The binder covers a mostly helical patch on a Holliday junction resolvase from Microbacteriaceae, where charged and nonpolar side chains lie beside proline-containing loops. All structures and outcomes here are computational predictions, and none comes from an assay.

Target sequence: MVNANKNKGDKGERDAVEFLVALCPDLVVRNPRRMLGAGRKDDEGDLRVFPDAAVQVKVFKPQYLSKAMYDAAVTSVDQAKNAEQPYALGMVKMHNARGPHQKWLASVVEWPEDLTAPPVEHKAATAAAEWAKKHPAPDAAVGIVTRAGSPTIYVAPLGTWVAAYRRARLATAA

Starting binder, a 76-residue minibinder: LSSEAERQTALSQVSVRVVAKLSEESDDGFAPYVATALQDPEFVDEVLERLENGDLEAAERLFERKLRELFERARQ

Predicted complex (target, then binder):
Amino acid sequence: MVNANKNKGDKGERDAVEFLVALCPDLVVRNPRRMLGAGRKDDEGDLRVFPDAAVQVKVFKPQYLSKAMYDAAVTSVDQAKNAEQPYALGMVKMHNARGPHQKWLASVVEWPEDLTAPPVEHKAATAAAEWAKKHPAPDAAVGIVTRAGSPTIYVAPLGTWVAAYRRARLATAA
Amino acid sequence: LSSEAERQTALSQVSVRVVAKLSEESDDGFAPYVATALQDPEFVDEVLERLENGDLEAAERLFERKLRELFERARQ
């Protein structure tokens, strides 16, 4: 009965791990995987992929895209705090992406590095998501969503977040 | 440099597309072999050459062939 919905969420998490490993194999831990609920549900994120970032994956129906973006961003911060990790990533699946590079958005409360240019303002999360789909370049500008009653979030194609995270990790290691 | 960043971006775009295609064909994971493929400088040079020539399909065919080769070698 509910197995179809659980299987869809499980497949989404497996797809996210596979995507991150293919996208940035140099940044991932030795055994990247989903954080399975084998009797232990610590608030450390949905995935074990990066050594120092909590990752939340949201695969909601298209009409709940905004909720997915806020939930992923906020929940990842809570889990990063619990795991004492400096980075938090919300990964949100896009249903109308033209190719695999556009299937995943980064939705985060805090960008992993200082921005070199002002972020592009949006008044709605879904507007930022549509904007991000049209700006897939790896050095694309970062979107910001400010809205009364909601936390502020940054939005970009996942590859943009990964590039920023890579730079931040390298700067810290120095 | 930005040249190194551009190379990484171009290679990752190919790897993501090829892994996505192969995942449609099998539940076996090809993503783990991406790191090994990228450590082969001759292979990387061949892929980048195709990309510089604008031949994305050729780059993807090379990458797919490499991942299948590595996958089959690991099964032996």

The binder's first helix lies across target Glu18, Phe19, Ala22 and Leu23, reaching Pro100, His101 and Pro138. Its second helix meets target Glu18, Val21 and Pro25. Every edit is to the binder, and each trial builds on, and is compared with, the best design so far, initially the starting sequence.

## Trial 1

What do Gln13→Ile, Ser23→Glu and Ala35→Phe do together?

Result: The modelled interface deteriorates sharply, leaving no reliable pose. The original residues met target His101, Glu18 and Pro25, respectively. Glu23 may repel Glu18, its former hydrogen-bond partner, and Phe35 may crowd Pro25, but neither effect is isolated.

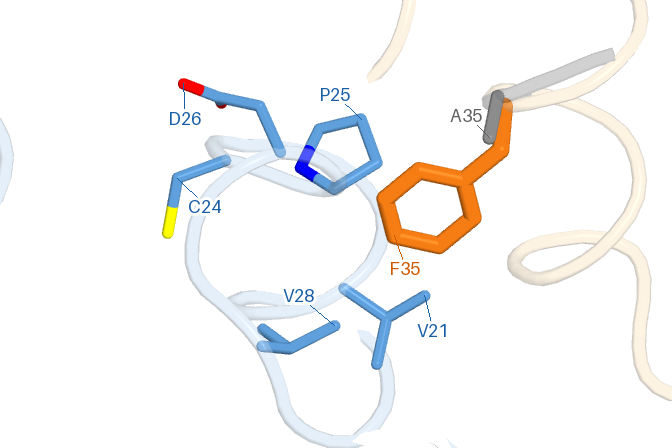
Ala35→Phe laid onto the earlier pose near target Val21 and Pro25, with the old side chain gray, the new orange and target residues blue. These views use one predicted model apiece and draw its polar contacts as dashes; the text follows the consensus of the predictions, so the two can differ.

## Trial 2

How does Gln13→Leu fare in the first helix?

Result: It is predicted to improve binding and is kept. Position 13 loses a backbone hydrogen bond to target His101 but still packs against it, while binder Ser12 gains a hydrogen bond to the backbone of target Leu23. The helix may sit slightly differently.

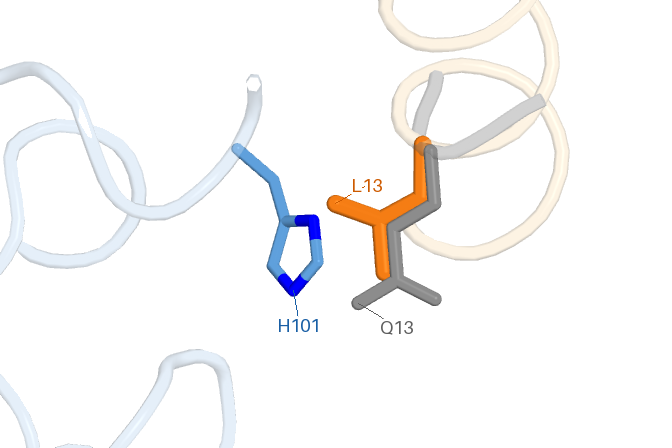
Gln13→Leu beside target His101.

## Trial 3

What follows from Ser15→Ala, Lys21→Gln and Thr36→Asp?

Result: The variant is predicted to bind far worse, and its placement is uncertain. Alanine cannot make Ser15's hydrogen bond to the backbone of target Ala22. The other two positions had no stable target contact, and the cause remains open.

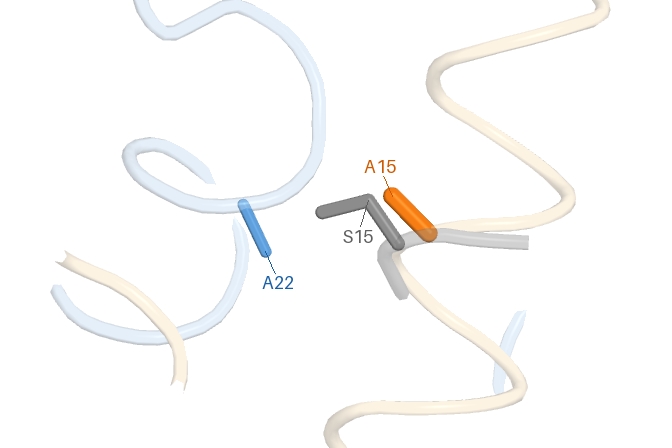
Ser15→Ala beside target Ala22.

## Trial 4

What happens with Ala5→Glu, Arg17→Glu and Ser23→Lys?

Result: The set is expected to enhance affinity, and all three carry forward. Position 5, previously without a steady partner, forms a salt bridge with target Arg167. Lys23 replaces a hydrogen bond to target Glu18 with salt bridges to Asp15 and Glu18, while position 17 stays against target Pro100. Complementary charges plausibly help, though credit cannot be divided.

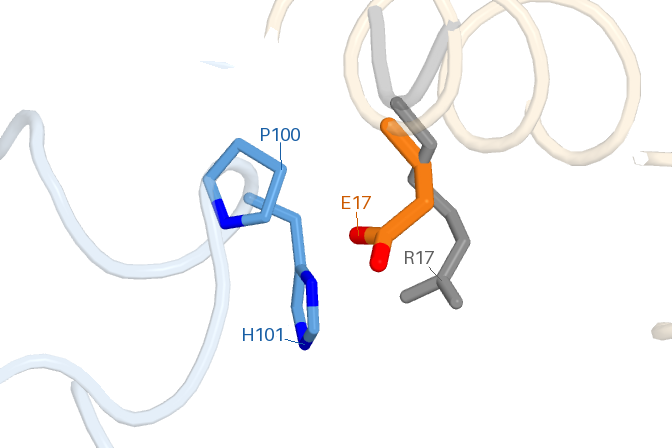
Arg17→Glu near target Pro100 and His101.

## Trial 5

What is the effect of Gln8→Asp in the first helix?

Result: It is predicted to impair binding. Gln8 rests against target Arg166, whereas Asp8 has no lasting contact. The charge seems suitable, but aspartate is probably too short to reach.

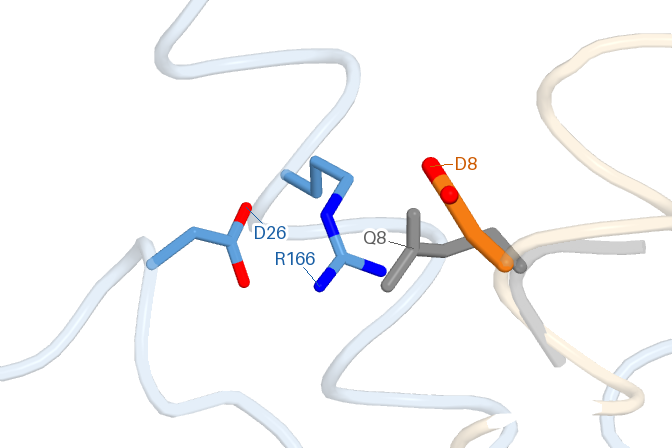
Gln8→Asp near target Asp26 and Arg166.

## Trial 6

Does Leu62→Ala, in the fourth helix, matter?

Result: Predicted binding is essentially unchanged, and the edit is not kept. Neither side chain steadily touches the target, which probably explains the indifference.

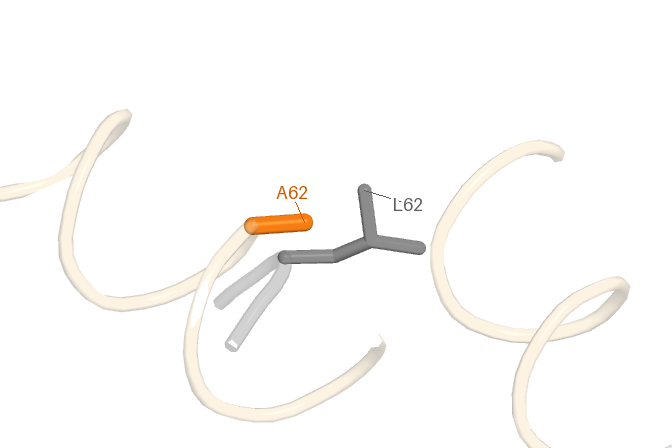
Leu62→Ala, with no target residue close enough to draw.

## Trial 7

How do Glu5→Tyr, Ser12→Met, Pro32→Leu and Ala35→Trp fare?

Result: The modelled interface deteriorates greatly, and the binder adopts a different pose. Tyr5 gives up the salt bridge to target Arg167 and only grazes Leu23. Met12 loses the hydrogen bond to target Leu23 and just brushes Ala22. Positions 32 and 35 lose hold of target Val21 and Pro25. The added bulk may not fit the original arrangement.

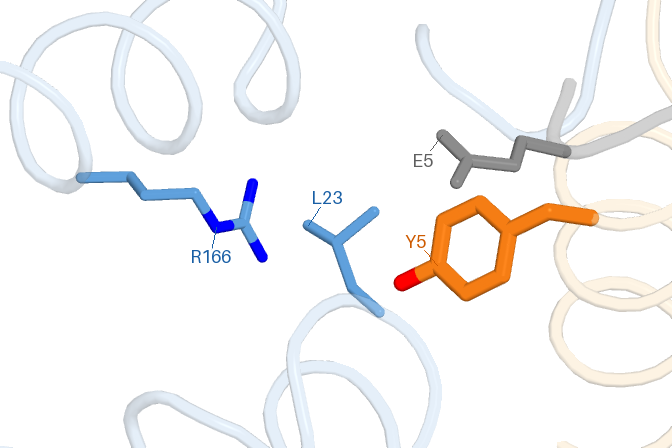
Glu5→Tyr near target Leu23 and Arg166, with the old binder laid onto the new pose.

## Trial 8

What does Leu38→Ile do in the second helix?

Result: The design is predicted to bind worse. Ile38 packs against target Pro25, which Leu38 only skimmed, so the contacts do not explain the loss. Isoleucine's branching near the backbone may suit the helix less.

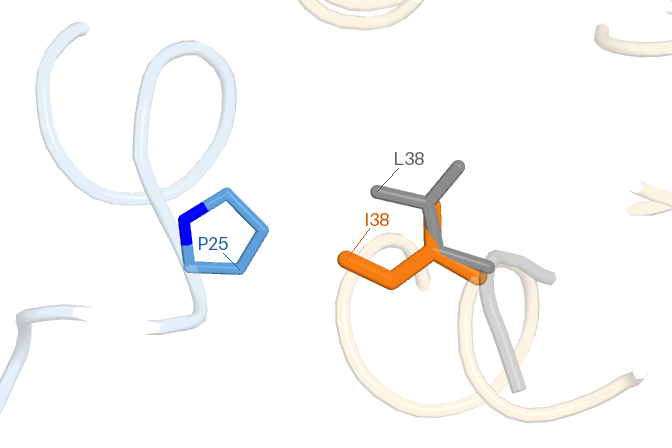
Leu38→Ile beside target Pro25.

## Trial 9

What comes of Pro32→Val, Ala35→Gly, Gln39→Arg and Phe71→Ala?

Result: The modelled interface improves, and all four are kept. Position 32 still grazes target Val21, Gly35 eases away from target Pro25, and positions 39 and 71 remain without steady partners. Binder Val16 gains packing against target Pro100. The helices may settle differently, but no single edit can be credited.

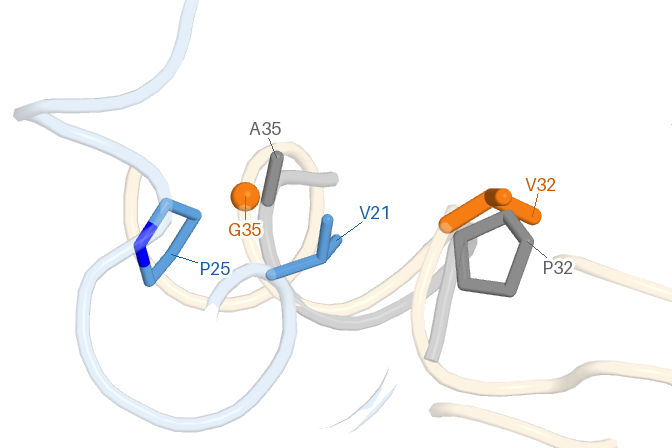
Ala35→Gly and Pro32→Val near target Val21 and Pro25.

## Trial 10

How does Val16→Phe fare at the centre of the interface?

Result: It is expected to reduce affinity. Valine nestles among target Phe19, Ala22, Leu23 and Pro100, and phenylalanine trades Ala22 for His101. Binder Leu13, Ala20 and Lys23 gain packing, while Thr9 loses target Ala137. The ring may shift the helix out of a snugger fit.

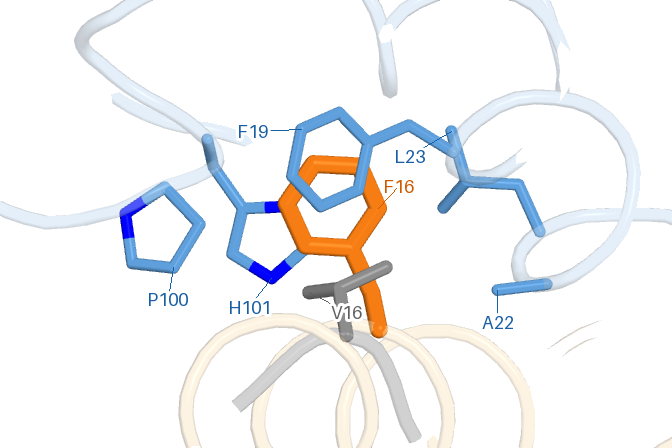
Val16→Phe among target Phe19, Ala22, Leu23, Pro100 and His101.

## Trial 11

What about Ser12→Phe, Val19→Trp and Ala31→Val?

Result: The variant is predicted to bind much worse, with no dependable pose. Ser12 hydrogen-bonded to target Leu23, Val19 lay against Glu18 and Ala22, and Ala31 against Glu18 and Val21. All three replacements are larger, suggesting crowding.

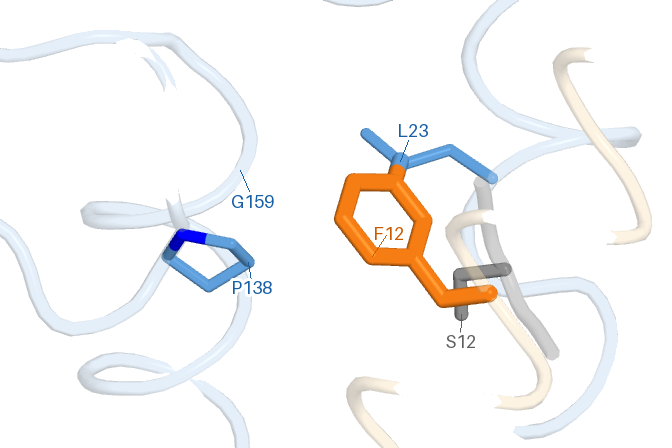
Ser12→Phe near target Leu23, Pro138 and Gly159.

## Trial 12

What do Leu13→Phe, Val32→Lys and Leu38→Phe bring?

Result: Together they are predicted to impair binding. Phe13 adds a backbone hydrogen bond to target His101, Phe38 packs more closely on Pro25, and position 32 still skims Val21. Binder Glu17 gains target His101 while Thr9 loses Ala137. These contacts offer no clear explanation.

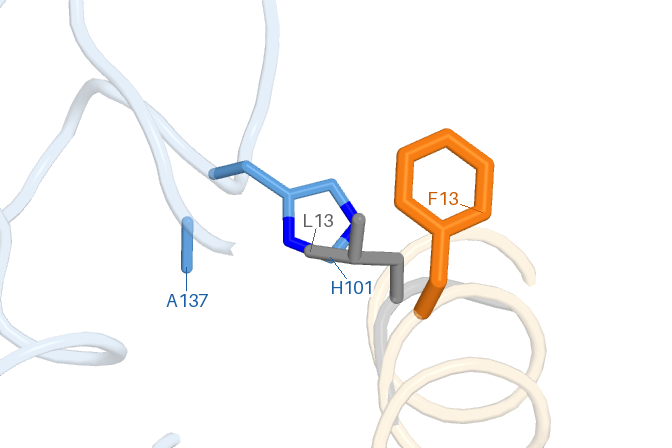
Leu13→Phe near target His101 and Ala137.

## Trial 13

And Leu13→Tyr alone?

Result: Expected affinity stays about level, so leucine remains. Tyrosine makes the same contacts with target His101 as phenylalanine, with the same shifts at binder Glu17 and Thr9. A ring seems tolerable here, hinting that the previous loss involved position 32 or 38.

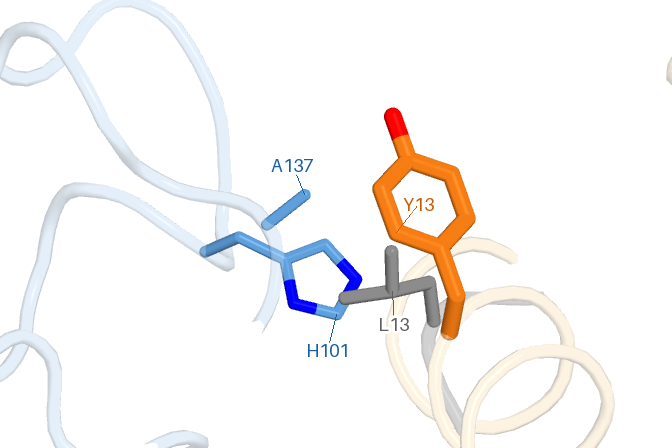
Leu13→Tyr near target His101 and Ala137.

## Trial 14

What does Lys21→Gln do by itself?

Result: Predicted binding hardly moves, and the edit is dropped. Neither residue engages the target steadily. Binder Thr9 again loses target Ala137, suggesting that this contact matters little.

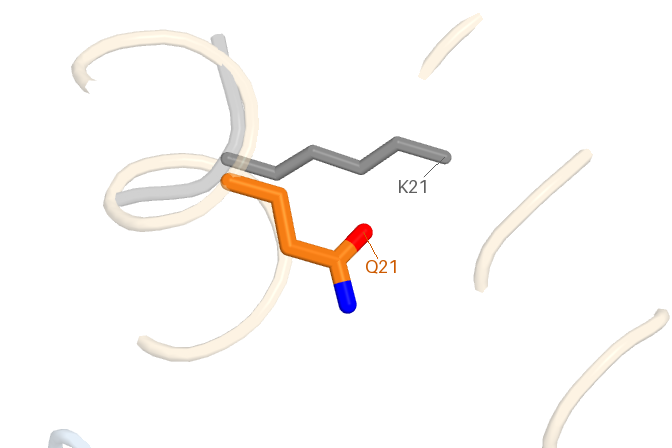
Lys21→Gln, with no target residue near enough to show.

## Trial 15

How do Ser15→Ala, Glu17→Gln, Lys23→Ser and Gly35→Ala combine?

Result: They are expected to reduce affinity greatly. Ser23 retains only a hydrogen bond to target Glu18 in place of the salt bridges to Asp15 and Glu18, and Ala15 loses its hydrogen bond to target Ala22. Gln17 stays on target Pro100, and Ala35 presses on Pro25 again. The lost charge pairing is a plausible, unisolated cause.

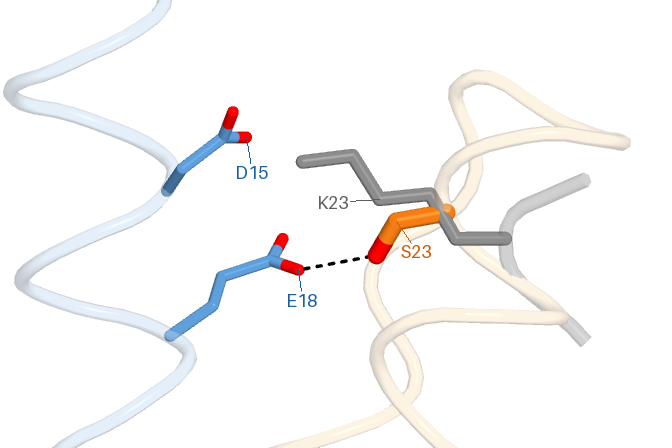
Lys23→Ser near target Asp15 and Glu18.

## Trial 16

What follows from Glu5→Lys, Val16→Leu, Val19→Lys and Leu38→Glu?

Result: The modelled interface deteriorates severely, and no convincing pose emerges. Lys5 may repel target Arg167, and Leu16 enlarges the central valine. Charges also replace nonpolar side chains near target Ala22 and Pro25. Any of these could contribute.

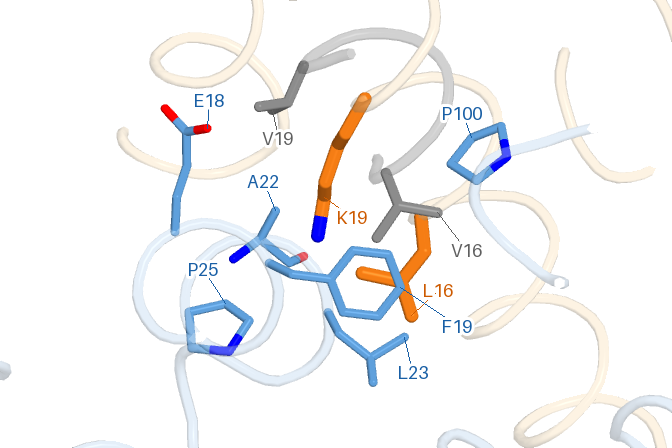
Val16→Leu and Val19→Lys laid onto the earlier pose near target Glu18, Phe19, Ala22, Leu23 and Pro100.

## Trial 17

What happens with Thr9→Met, Ser12→Phe, Val16→Tyr and Val34→Trp?

Result: The design is predicted to bind far worse and cannot be placed reliably. Thr9 lay against target Ala137 and Pro138, Ser12 and Val16 against Leu23, and Val34 against Ala22 and Pro25. Enlarging all four probably overfills a close fit.

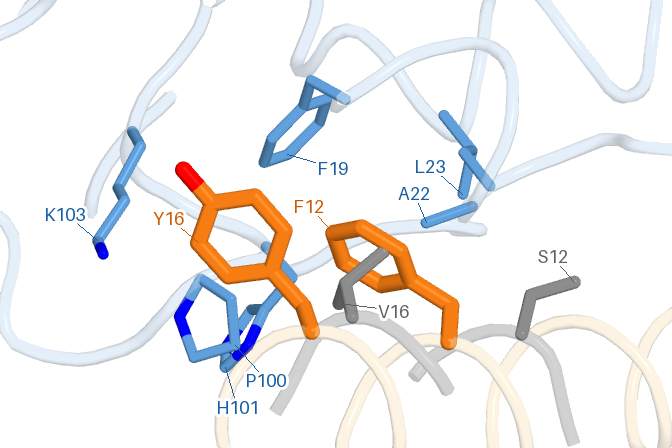
Val16→Tyr and Ser12→Phe near target Phe19, Ala22, Leu23, Pro100 and His101.

## Trial 18

What does Ser15→Ala do alone?

Result: Predicted binding is about the same, and serine stays. Ala15 loses the hydrogen bond and only brushes target Ala22, while binder Thr9 loses target Ala137. The bond appears dispensable, so this edit alone is unlikely to explain trials 3 and 15. With Lys21→Gln also neutral, trial 3 points to Thr36→Asp or the combination, although the background design differs.

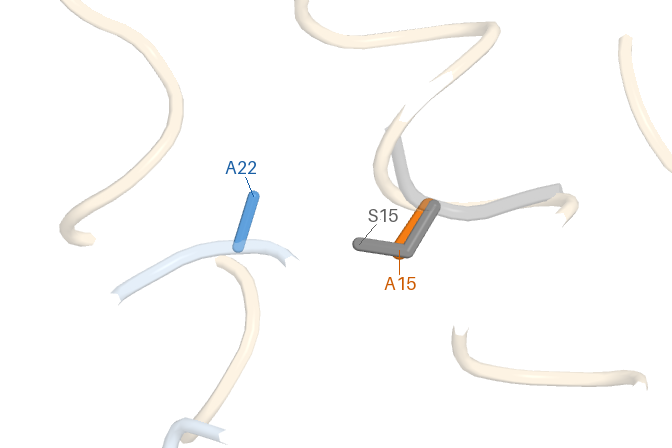
Ser15→Ala next to target Ala22.

## What this target wants

The overall best design comes from trial 9 and includes the edits of trials 2 and 4. It is predicted to bind far better than the start, with a confidently modelled interface.

Final binder: LSSEEERQTALSLVSVEVVAKLKEESDDGFAVYVGTALRDPEFVDEVLERLENGDLEAAERLFERKLRELAERARQ

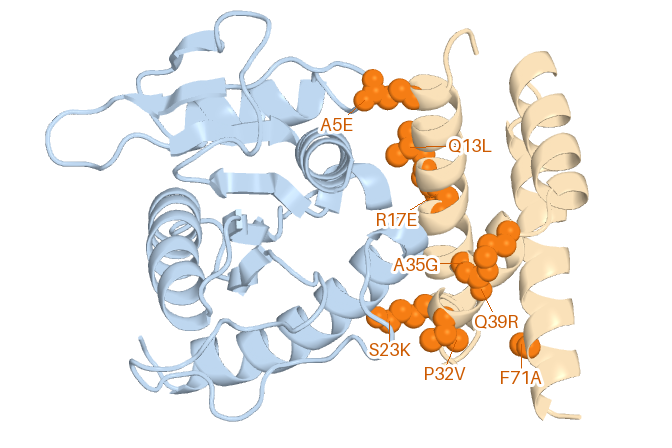
The final complex, with the target pale blue, the binder pale orange and side chains that differ from the start as orange spheres.

The predictions favor a compact, nonpolar centre: binder Val16 among target Phe19, Ala22, Leu23 and Pro100, supported by Val19, Ala20, Ala31 and Val34. Binder Ser12 and Thr9 fit closely against target Leu23 and Pro138, respectively. Leucine or tyrosine at position 13 suits target His101.

At the edges, they favor binder Glu5 opposite target Arg167 and Lys23 opposite Asp15 and Glu18, although these arrived together, along with Glu17. Binder Gln8 is preferred to the shorter aspartate beside target Arg166. Positions 15, 21 and 62 tolerate the single edits tried.

The predictions disfavor phenylalanine at 16 and isoleucine at 38. On the weaker evidence of combined edits, they also discourage bulk at 12, 19 and 35, and like charges facing each other across the interface.